# Side-chain requirements at a helical surface of SsuB

SsuB is the ATP-binding protein of an importer for aliphatic sulfonates. The site considered here was largely helical. Its nonpolar residues included Leu184, Ala185, Ile222, Phe223, Leu226, Ala230 and Phe239, and its charged residues included Arg159, Asp183, Asp219, Glu242 and Glu243.

Target sequence: MKLTMSRVGHAFLGRTVFENFDLSIDGGEIVGLLGPSGCGKTTLLQIAAGIVEPAKGRVVRTYRRHAVVFQEPRLLPWLTLLDNIAYGLAADGVRLSERRKRAGECSLGVGLRETDFGKYPSELSGGMRQRAGVARALAVSPDMMFLDEPFSAVDVGLRRLLQDQIMAAARQQGFGALFVTHDLAEALRICDRLLVLSARDGSVLTHKTIEGRPGERTDLEIFNCLTQWAQDRDFAELFSAEERST

Starting 67-residue minibinder: PSEADIAELVFQFLKSVPDRATFLARKTLKILGGYFGPATLRELIRRLRAEGKFQIAEEFQKYLDSL

The predicted pose of the binder on its target:
Amino acid sequence: MKLTMSRVGHAFLGRTVFENFDLSIDGGEIVGLLGPSGCGKTTLLQIAAGIVEPAKGRVVRTYRRHAVVFQEPRLLPWLTLLDNIAYGLAADGVRLSERRKRAGECSLGVGLRETDFGKYPSELSGGMRQRAGVARALAVSPDMMFLDEPFSAVDVGLRRLLQDQIMAAARQQGFGALFVTHDLAEALRICDRLLVLSARDGSVLTHKTIEGRPGERTDLEIFNCLTQWAQDRDFAELFSAEERST
Amino acid sequence: PSEADIAELVFQFLKSVPDRATFLARKTLKILGGYFGPATLRELIRRLRAEGKFQIAEEFQKYLDSL
């Protein structure tokens, strides 16, 4: 186990966001968290990552190094693209030239170009910033990743590249991941398991195990998964009611 | 599986769901839409309309128009 959450509950300004949440994530496992906007997905991810303390329950973390990819990438505006991606390596005592070399390799792996390395965050598109956030997370070689809608601003072709990089890294390095998304097709491609959250109170409506392994499923296999789950009343009604984000 | 085989699977699935379930049409196109040429998409639209799936067919028409 890399992460275990037991009976986790949280409130914000006296208002219950969710309660009695349970989750376990193993190494090499990508767990998806699906639900409509405002159901507490981001708060849950932040509690899992240790950014927010839960109001109730317990979180046990046995991973040594984690990385967080936010929906709005939190790049340091005074650093270039390359130096943002290299940022976490400084804490490990890695020399500047080596940090930049590793960061360059990670940047190219997510479809960024050498001509972009000297740009500052204000000079990057939203999709470029999201790719930079993923590259920065991968650069520190984590054994647990927390991803909050990391592809929402990335175009379709590059989105697949990023998904492949994350799936390959998870398989090769054995890291666990918690992946927050509203995109079912994306989740069916990248995740081992899905937790579907209620629009009403953030409770778990259903837990689905996706057949096959991430990155090894054909598009037809993913479609077959969709057809089977479309017959589940809770699943179909949830997504038909909450197609749009706020 | 051939383009025609995939198109038949898509048609049988979308025939089986309520017409108002347009999100299933959109998710289907997101997963499989790239396998279809314009002629196949036009035939799917025709067949879906013949089954009374007008909202679902409209999603396929929007996709076709975006190509």

The binder met this site mainly through its second helix, with support from the first. Each variant was built on the best design so far, termed the incumbent, and compared with it. All structures and outcomes described here were predicted by computation, and none was tested experimentally.

## The nonpolar face and its margins

If F13Q and F23L were made together, binding would probably be severely compromised. In the starting binder, Phe13 lay against target Phe223, Thr227 and Ala230, while Phe23 met Ala236, Phe239 and Ser240. The variant could not be placed reliably on the target. Removing both rings plausibly cost nonpolar contact, although their separate contributions were unresolved.

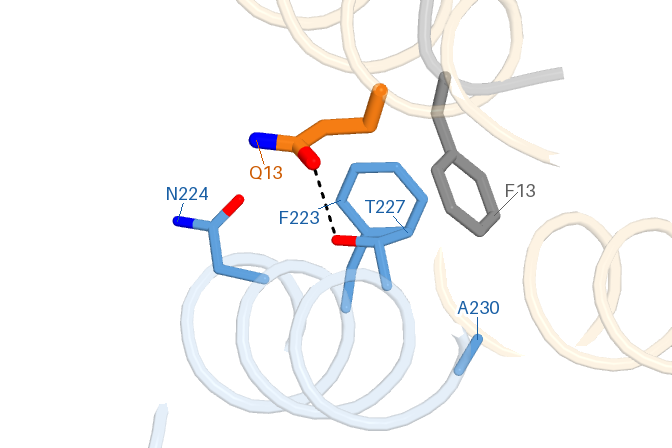
F13Q is shown with the old side chain in gray, the new one in orange, and target Phe223, Asn224, Thr227 and Ala230 in blue. These views use one predicted model apiece and draw its polar contacts as dashes; the text counts only contacts that most of the models share.

Carrying L9I and L24F, the binder was predicted to bind worse than the incumbent. Binder Leu9 had only grazed target Leu220 and Phe223, whereas isoleucine rested on Phe223. Phe24 kept the leucine's contacts with target Leu226 and Ala230 and added Phe239. These added contacts did not explain the decline.

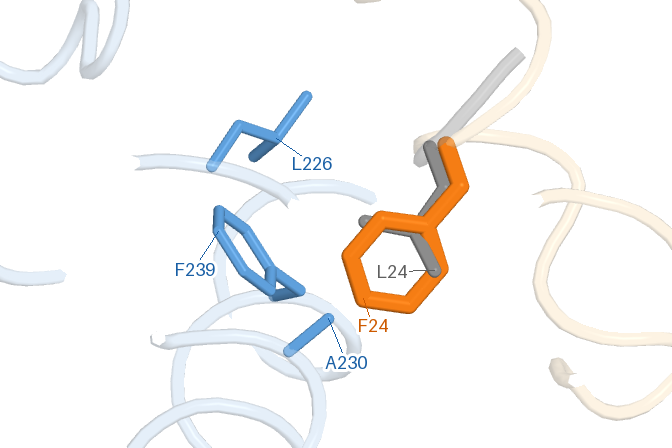
L24F is shown with target Leu226, Ala230 and Phe239.

Engineered into the incumbent, I31K greatly loosened predicted binding. Binder Ile31 had nestled among target Ala185, Asp219, Ile222 and Phe223, and with lysine no dependable arrangement emerged. A charged amine was probably ill suited to this mostly nonpolar pocket, even with an aspartate nearby.

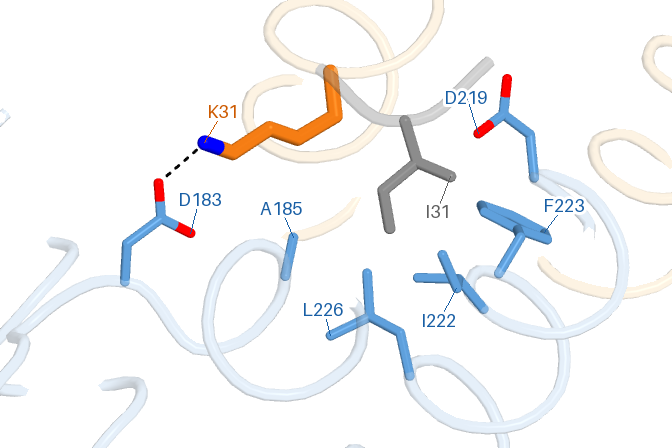
I31K is shown with target Asp183, Ala185, Asp219, Ile222, Phe223 and Leu226.

If I31V and Y35L were introduced, binding would likely suffer greatly. The binder's position became uncertain, so the new contacts were unknown. Valine might have underfilled the Ile31 pocket, and leucine could not reproduce the side-chain hydrogen bond from binder Tyr35 to target Asp219. Either loss could have been responsible.

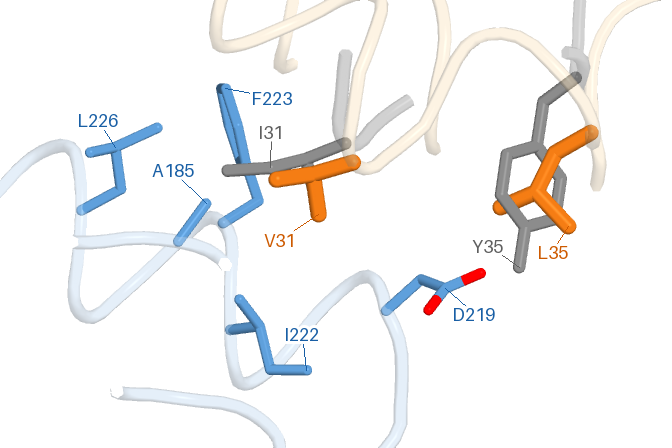
I31V and Y35L are shown with target Ala185, Asp219, Ile222, Phe223 and Leu226.

With L9F and R26I, the binder was expected to bind far worse than the incumbent. Binder Arg26 had formed a salt bridge with target Glu243, which isoleucine could not make, and phenylalanine added bulk at the marginal position 9. The complex was too uncertain to show which mattered, and the starting design remained the incumbent.

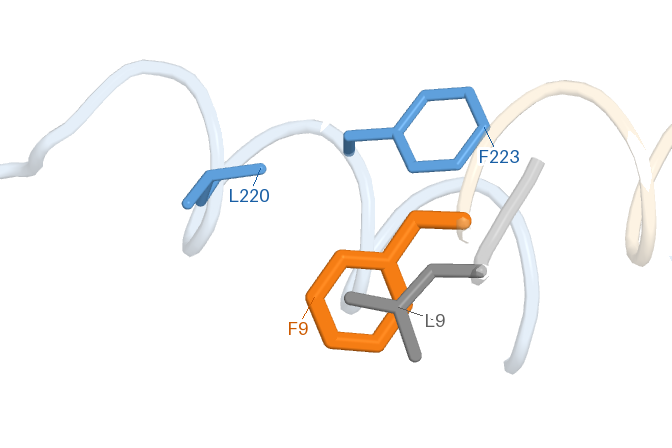
L9F is shown with target Leu220 and Phe223.

## Around Asp219 and Asp183

Introducing D5E and Y35H tightened predicted binding, and both changes were carried forward. Binder position 5 made no lasting target contact with either acid. His35, like the tyrosine, lay against target Asp219 and hydrogen-bonded to it, while binder Lys27 gained a salt bridge to Glu242. The smaller polar ring may have let the helix settle differently, but neither change was examined alone.

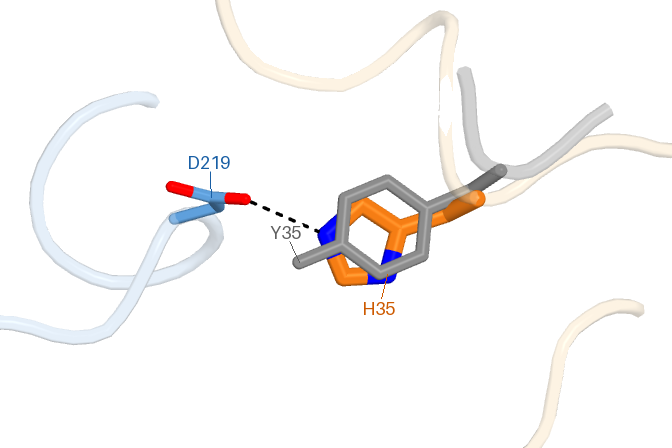
Y35H is shown with target Asp219.

If K30R and L32F were added, binding would probably be badly impaired. Binder Lys30 had touched target Ala185 and paired with Asp183, close to the like charge of Arg159, while Leu32 lay on Asp219 and Phe223. No trustworthy complex was obtained. Both replacements were bulkier and might have crowded the interface, so the pair was set aside.

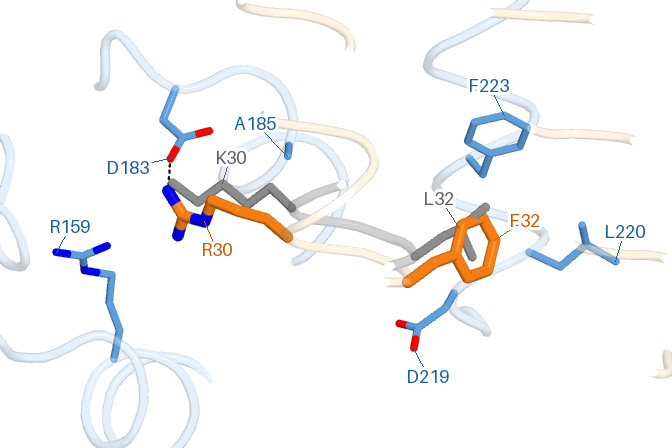
K30R and L32F are shown with target Arg159, Asp183, Ala185, Asp219, Leu220 and Phe223.

Carrying K27Q, the binder was predicted to bind better than the incumbent, which it replaced. Lys27 had formed salt bridges with target Asp183 and Glu242. Glutamine instead hydrogen-bonded to the backbone of Leu184 and Ala185 and lay against Leu184 and Leu226, and binder Phe23 also gained contact with Leu184. A neutral amide, able to satisfy backbone groups beside nonpolar side chains, apparently suited this location better than a charge.

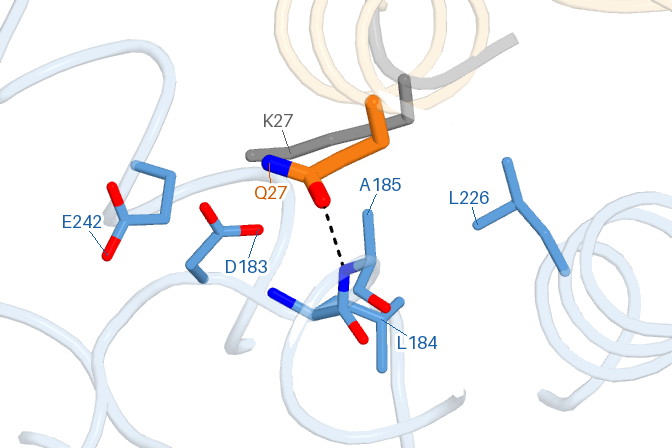
K27Q is shown with target Asp183, Leu184, Ala185, Leu226 and Glu242.

Built into this incumbent, Q27W and I31W sharply weakened predicted binding and were discarded. The variant had no well-defined position on the target. Tryptophans on successive helical turns probably demanded more room than was available, displacing the backbone bonds of Gln27 and the close fit of Ile31, which by then also reached target Leu226.

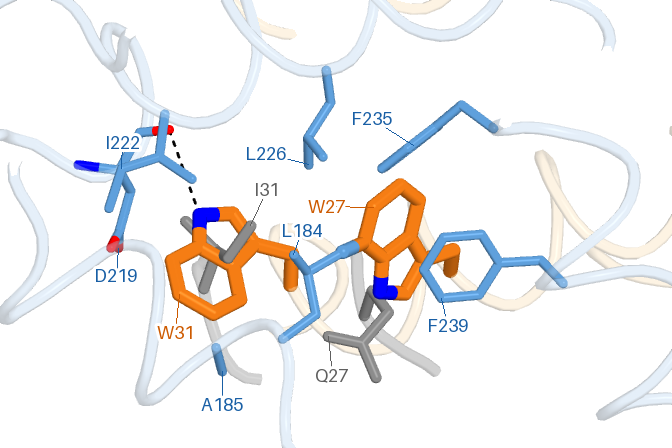
Q27W and I31W are shown with target Leu184, Ala185, Asp219, Ile222, Leu226, Phe235 and Phe239.

## The first and fourth helices

If L9R were made, binding would probably be little affected. Arginine lay against target Leu220, which the leucine had only brushed. Tolerance of a charge suggested that this position was partly exposed to solvent. Leu9 was retained.

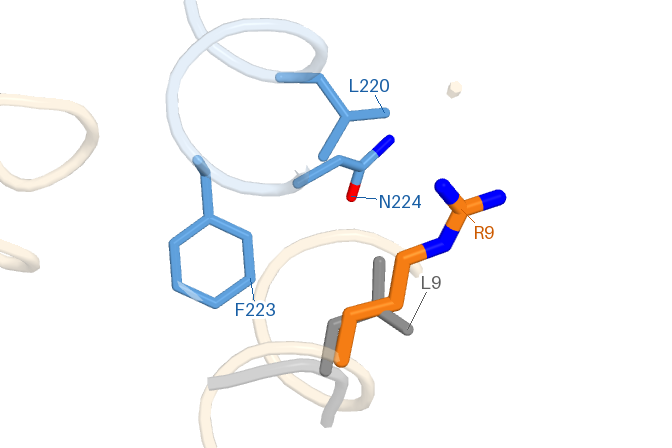
L9R is shown with target Leu220, Phe223 and Asn224.

Carrying Q61R, the binder was expected to bind much like the incumbent. Neither residue, on the binder's fourth helix, made persistent contact with the target, so the added charge presumably had no partner there. The change was not kept.

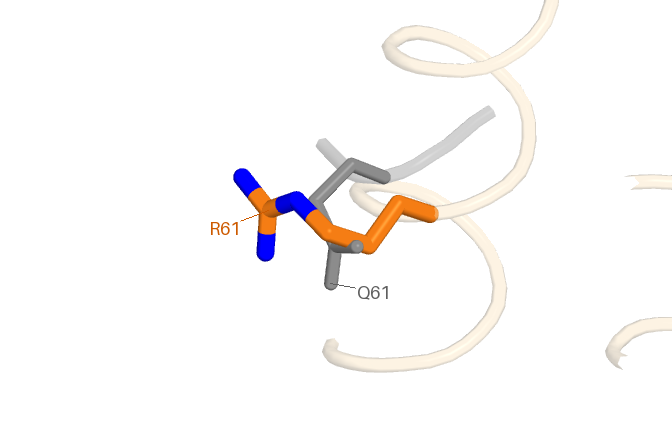
Q61R is shown with no target residue near enough to be drawn.

## The Leu184 region and the Phe223 flank

Engineered into the incumbent, F23Y and E59Q strengthened predicted binding, and both were adopted. Tyr23 kept the phenylalanine's contacts with target Leu184, Phe239 and Glu242, added Leu238, and hydrogen-bonded to the backbone of His182 and Leu184. Binder Gln27 lost its packing against Leu184. Gln59 just reached target Thr246, where glutamate had made no stable contact. The new hydroxyl offered the likelier explanation, although the pairing left this unproven.

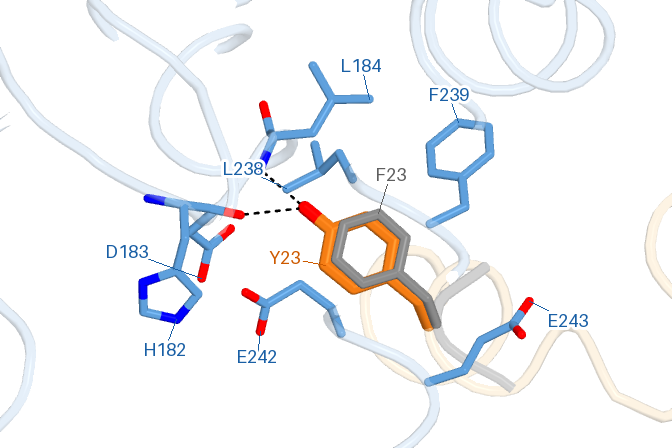
F23Y is shown with target His182, Asp183, Leu184, Leu238, Phe239, Glu242 and Glu243.

If L9W and I31F were made, binding would likely be heavily compromised. Trp9 rested on target Leu220. Phe31 kept Ala185 and Ile222 and reached Leu188, but lost the contacts with Asp219, Phe223 and Leu226 and a backbone hydrogen bond to Arg160. Binder Tyr23 also lost its bond to His182 and contact with Leu238, and Arg26 its bond to the Glu242 backbone. This suggested that the ring at position 31 had shifted the helix, though Trp9 might have contributed.

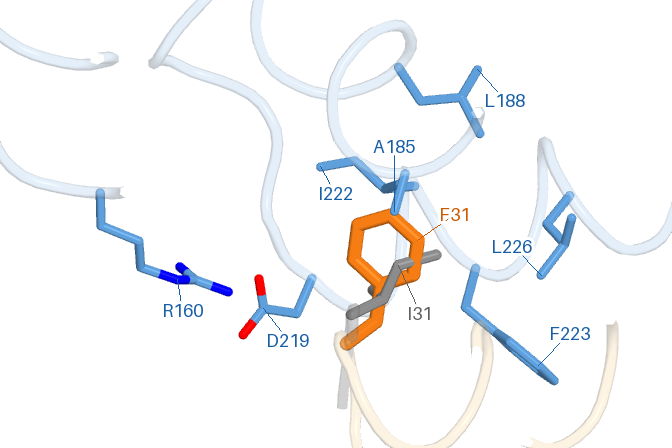
I31F is shown with target Arg160, Ala185, Leu188, Asp219, Ile222, Phe223 and Leu226.

With L9M, the binder was predicted to bind about as well as the incumbent, which was retained. Met9 and binder Ile6 both gained contact with target Leu220. As with arginine, extra contact at this edge appeared to be worth little.

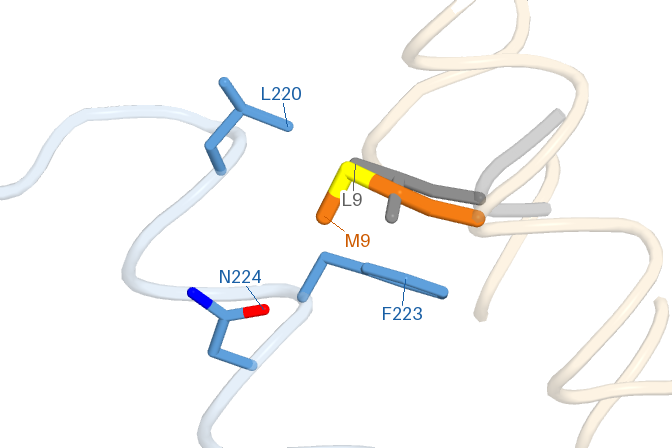
L9M is shown with target Leu220, Phe223 and Asn224.

Placed in the incumbent, Y23R loosened predicted binding and was rejected. Arginine kept contact with target Phe239 and formed a salt bridge with Glu242, but gave up the tyrosine's backbone bonds and its packing on Leu184 and Leu238. Binder Arg26 exchanged its bond to the Glu242 backbone for a salt bridge, and Gln27 shifted from Leu226 to Leu184. Charge pairing apparently did not compensate for the lost ring and hydroxyl.

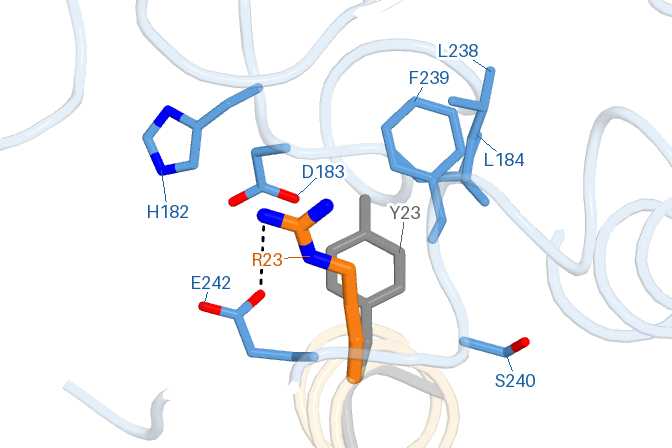
Y23R is shown with target His182, Asp183, Leu184, Leu238, Phe239, Ser240 and Glu242.

## What the predictions favored

The best design carried D5E, F23Y, K27Q, Y35H and E59Q. Its interface was modelled with confidence, and it was predicted to bind far better than the starting design.

Final sequence: PSEAEIAELVFQFLKSVPDRATYLARQTLKILGGHFGPATLRELIRRLRAEGKFQIAEQFQKYLDSL

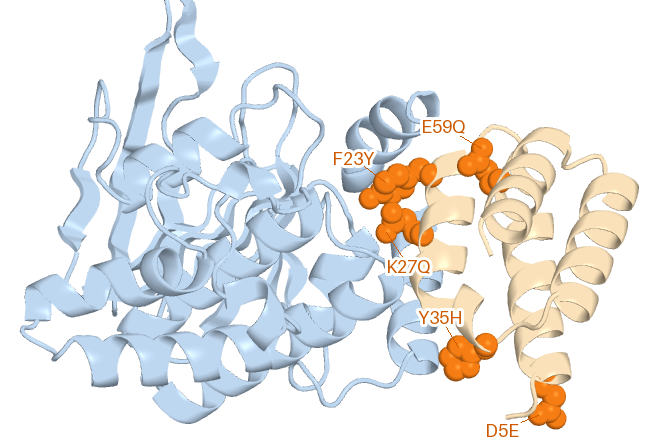
The final complex is shown with the target in pale blue, the binder in pale orange, and side chains differing from the start as orange spheres.

The predictions favored a nonpolar core in which binder Val10, Phe13, Leu24, Thr28, Ile31 and Leu32 covered the target surface around Phe223, Leu226 and Ala230. Position 31 appeared to need a medium-sized aliphatic side chain. Every variant that replaced its isoleucine fared far worse, although only lysine was examined alone.

Around this core, the predictions favored Tyr23 and Gln27 bonding to the target backbone between His182 and Ala185, a polar ring such as His35 facing Asp219, and retention of Arg26 near Glu242 and Lys30 beside Asp183. Positions 9 and 61 offered no evident gain. The features to avoid were positive charge at positions 23, 27 and 31, even where salt bridges formed, and, less certainly, loss of the ring at 13 or larger aromatic side chains at 24, 27, 31 and 32.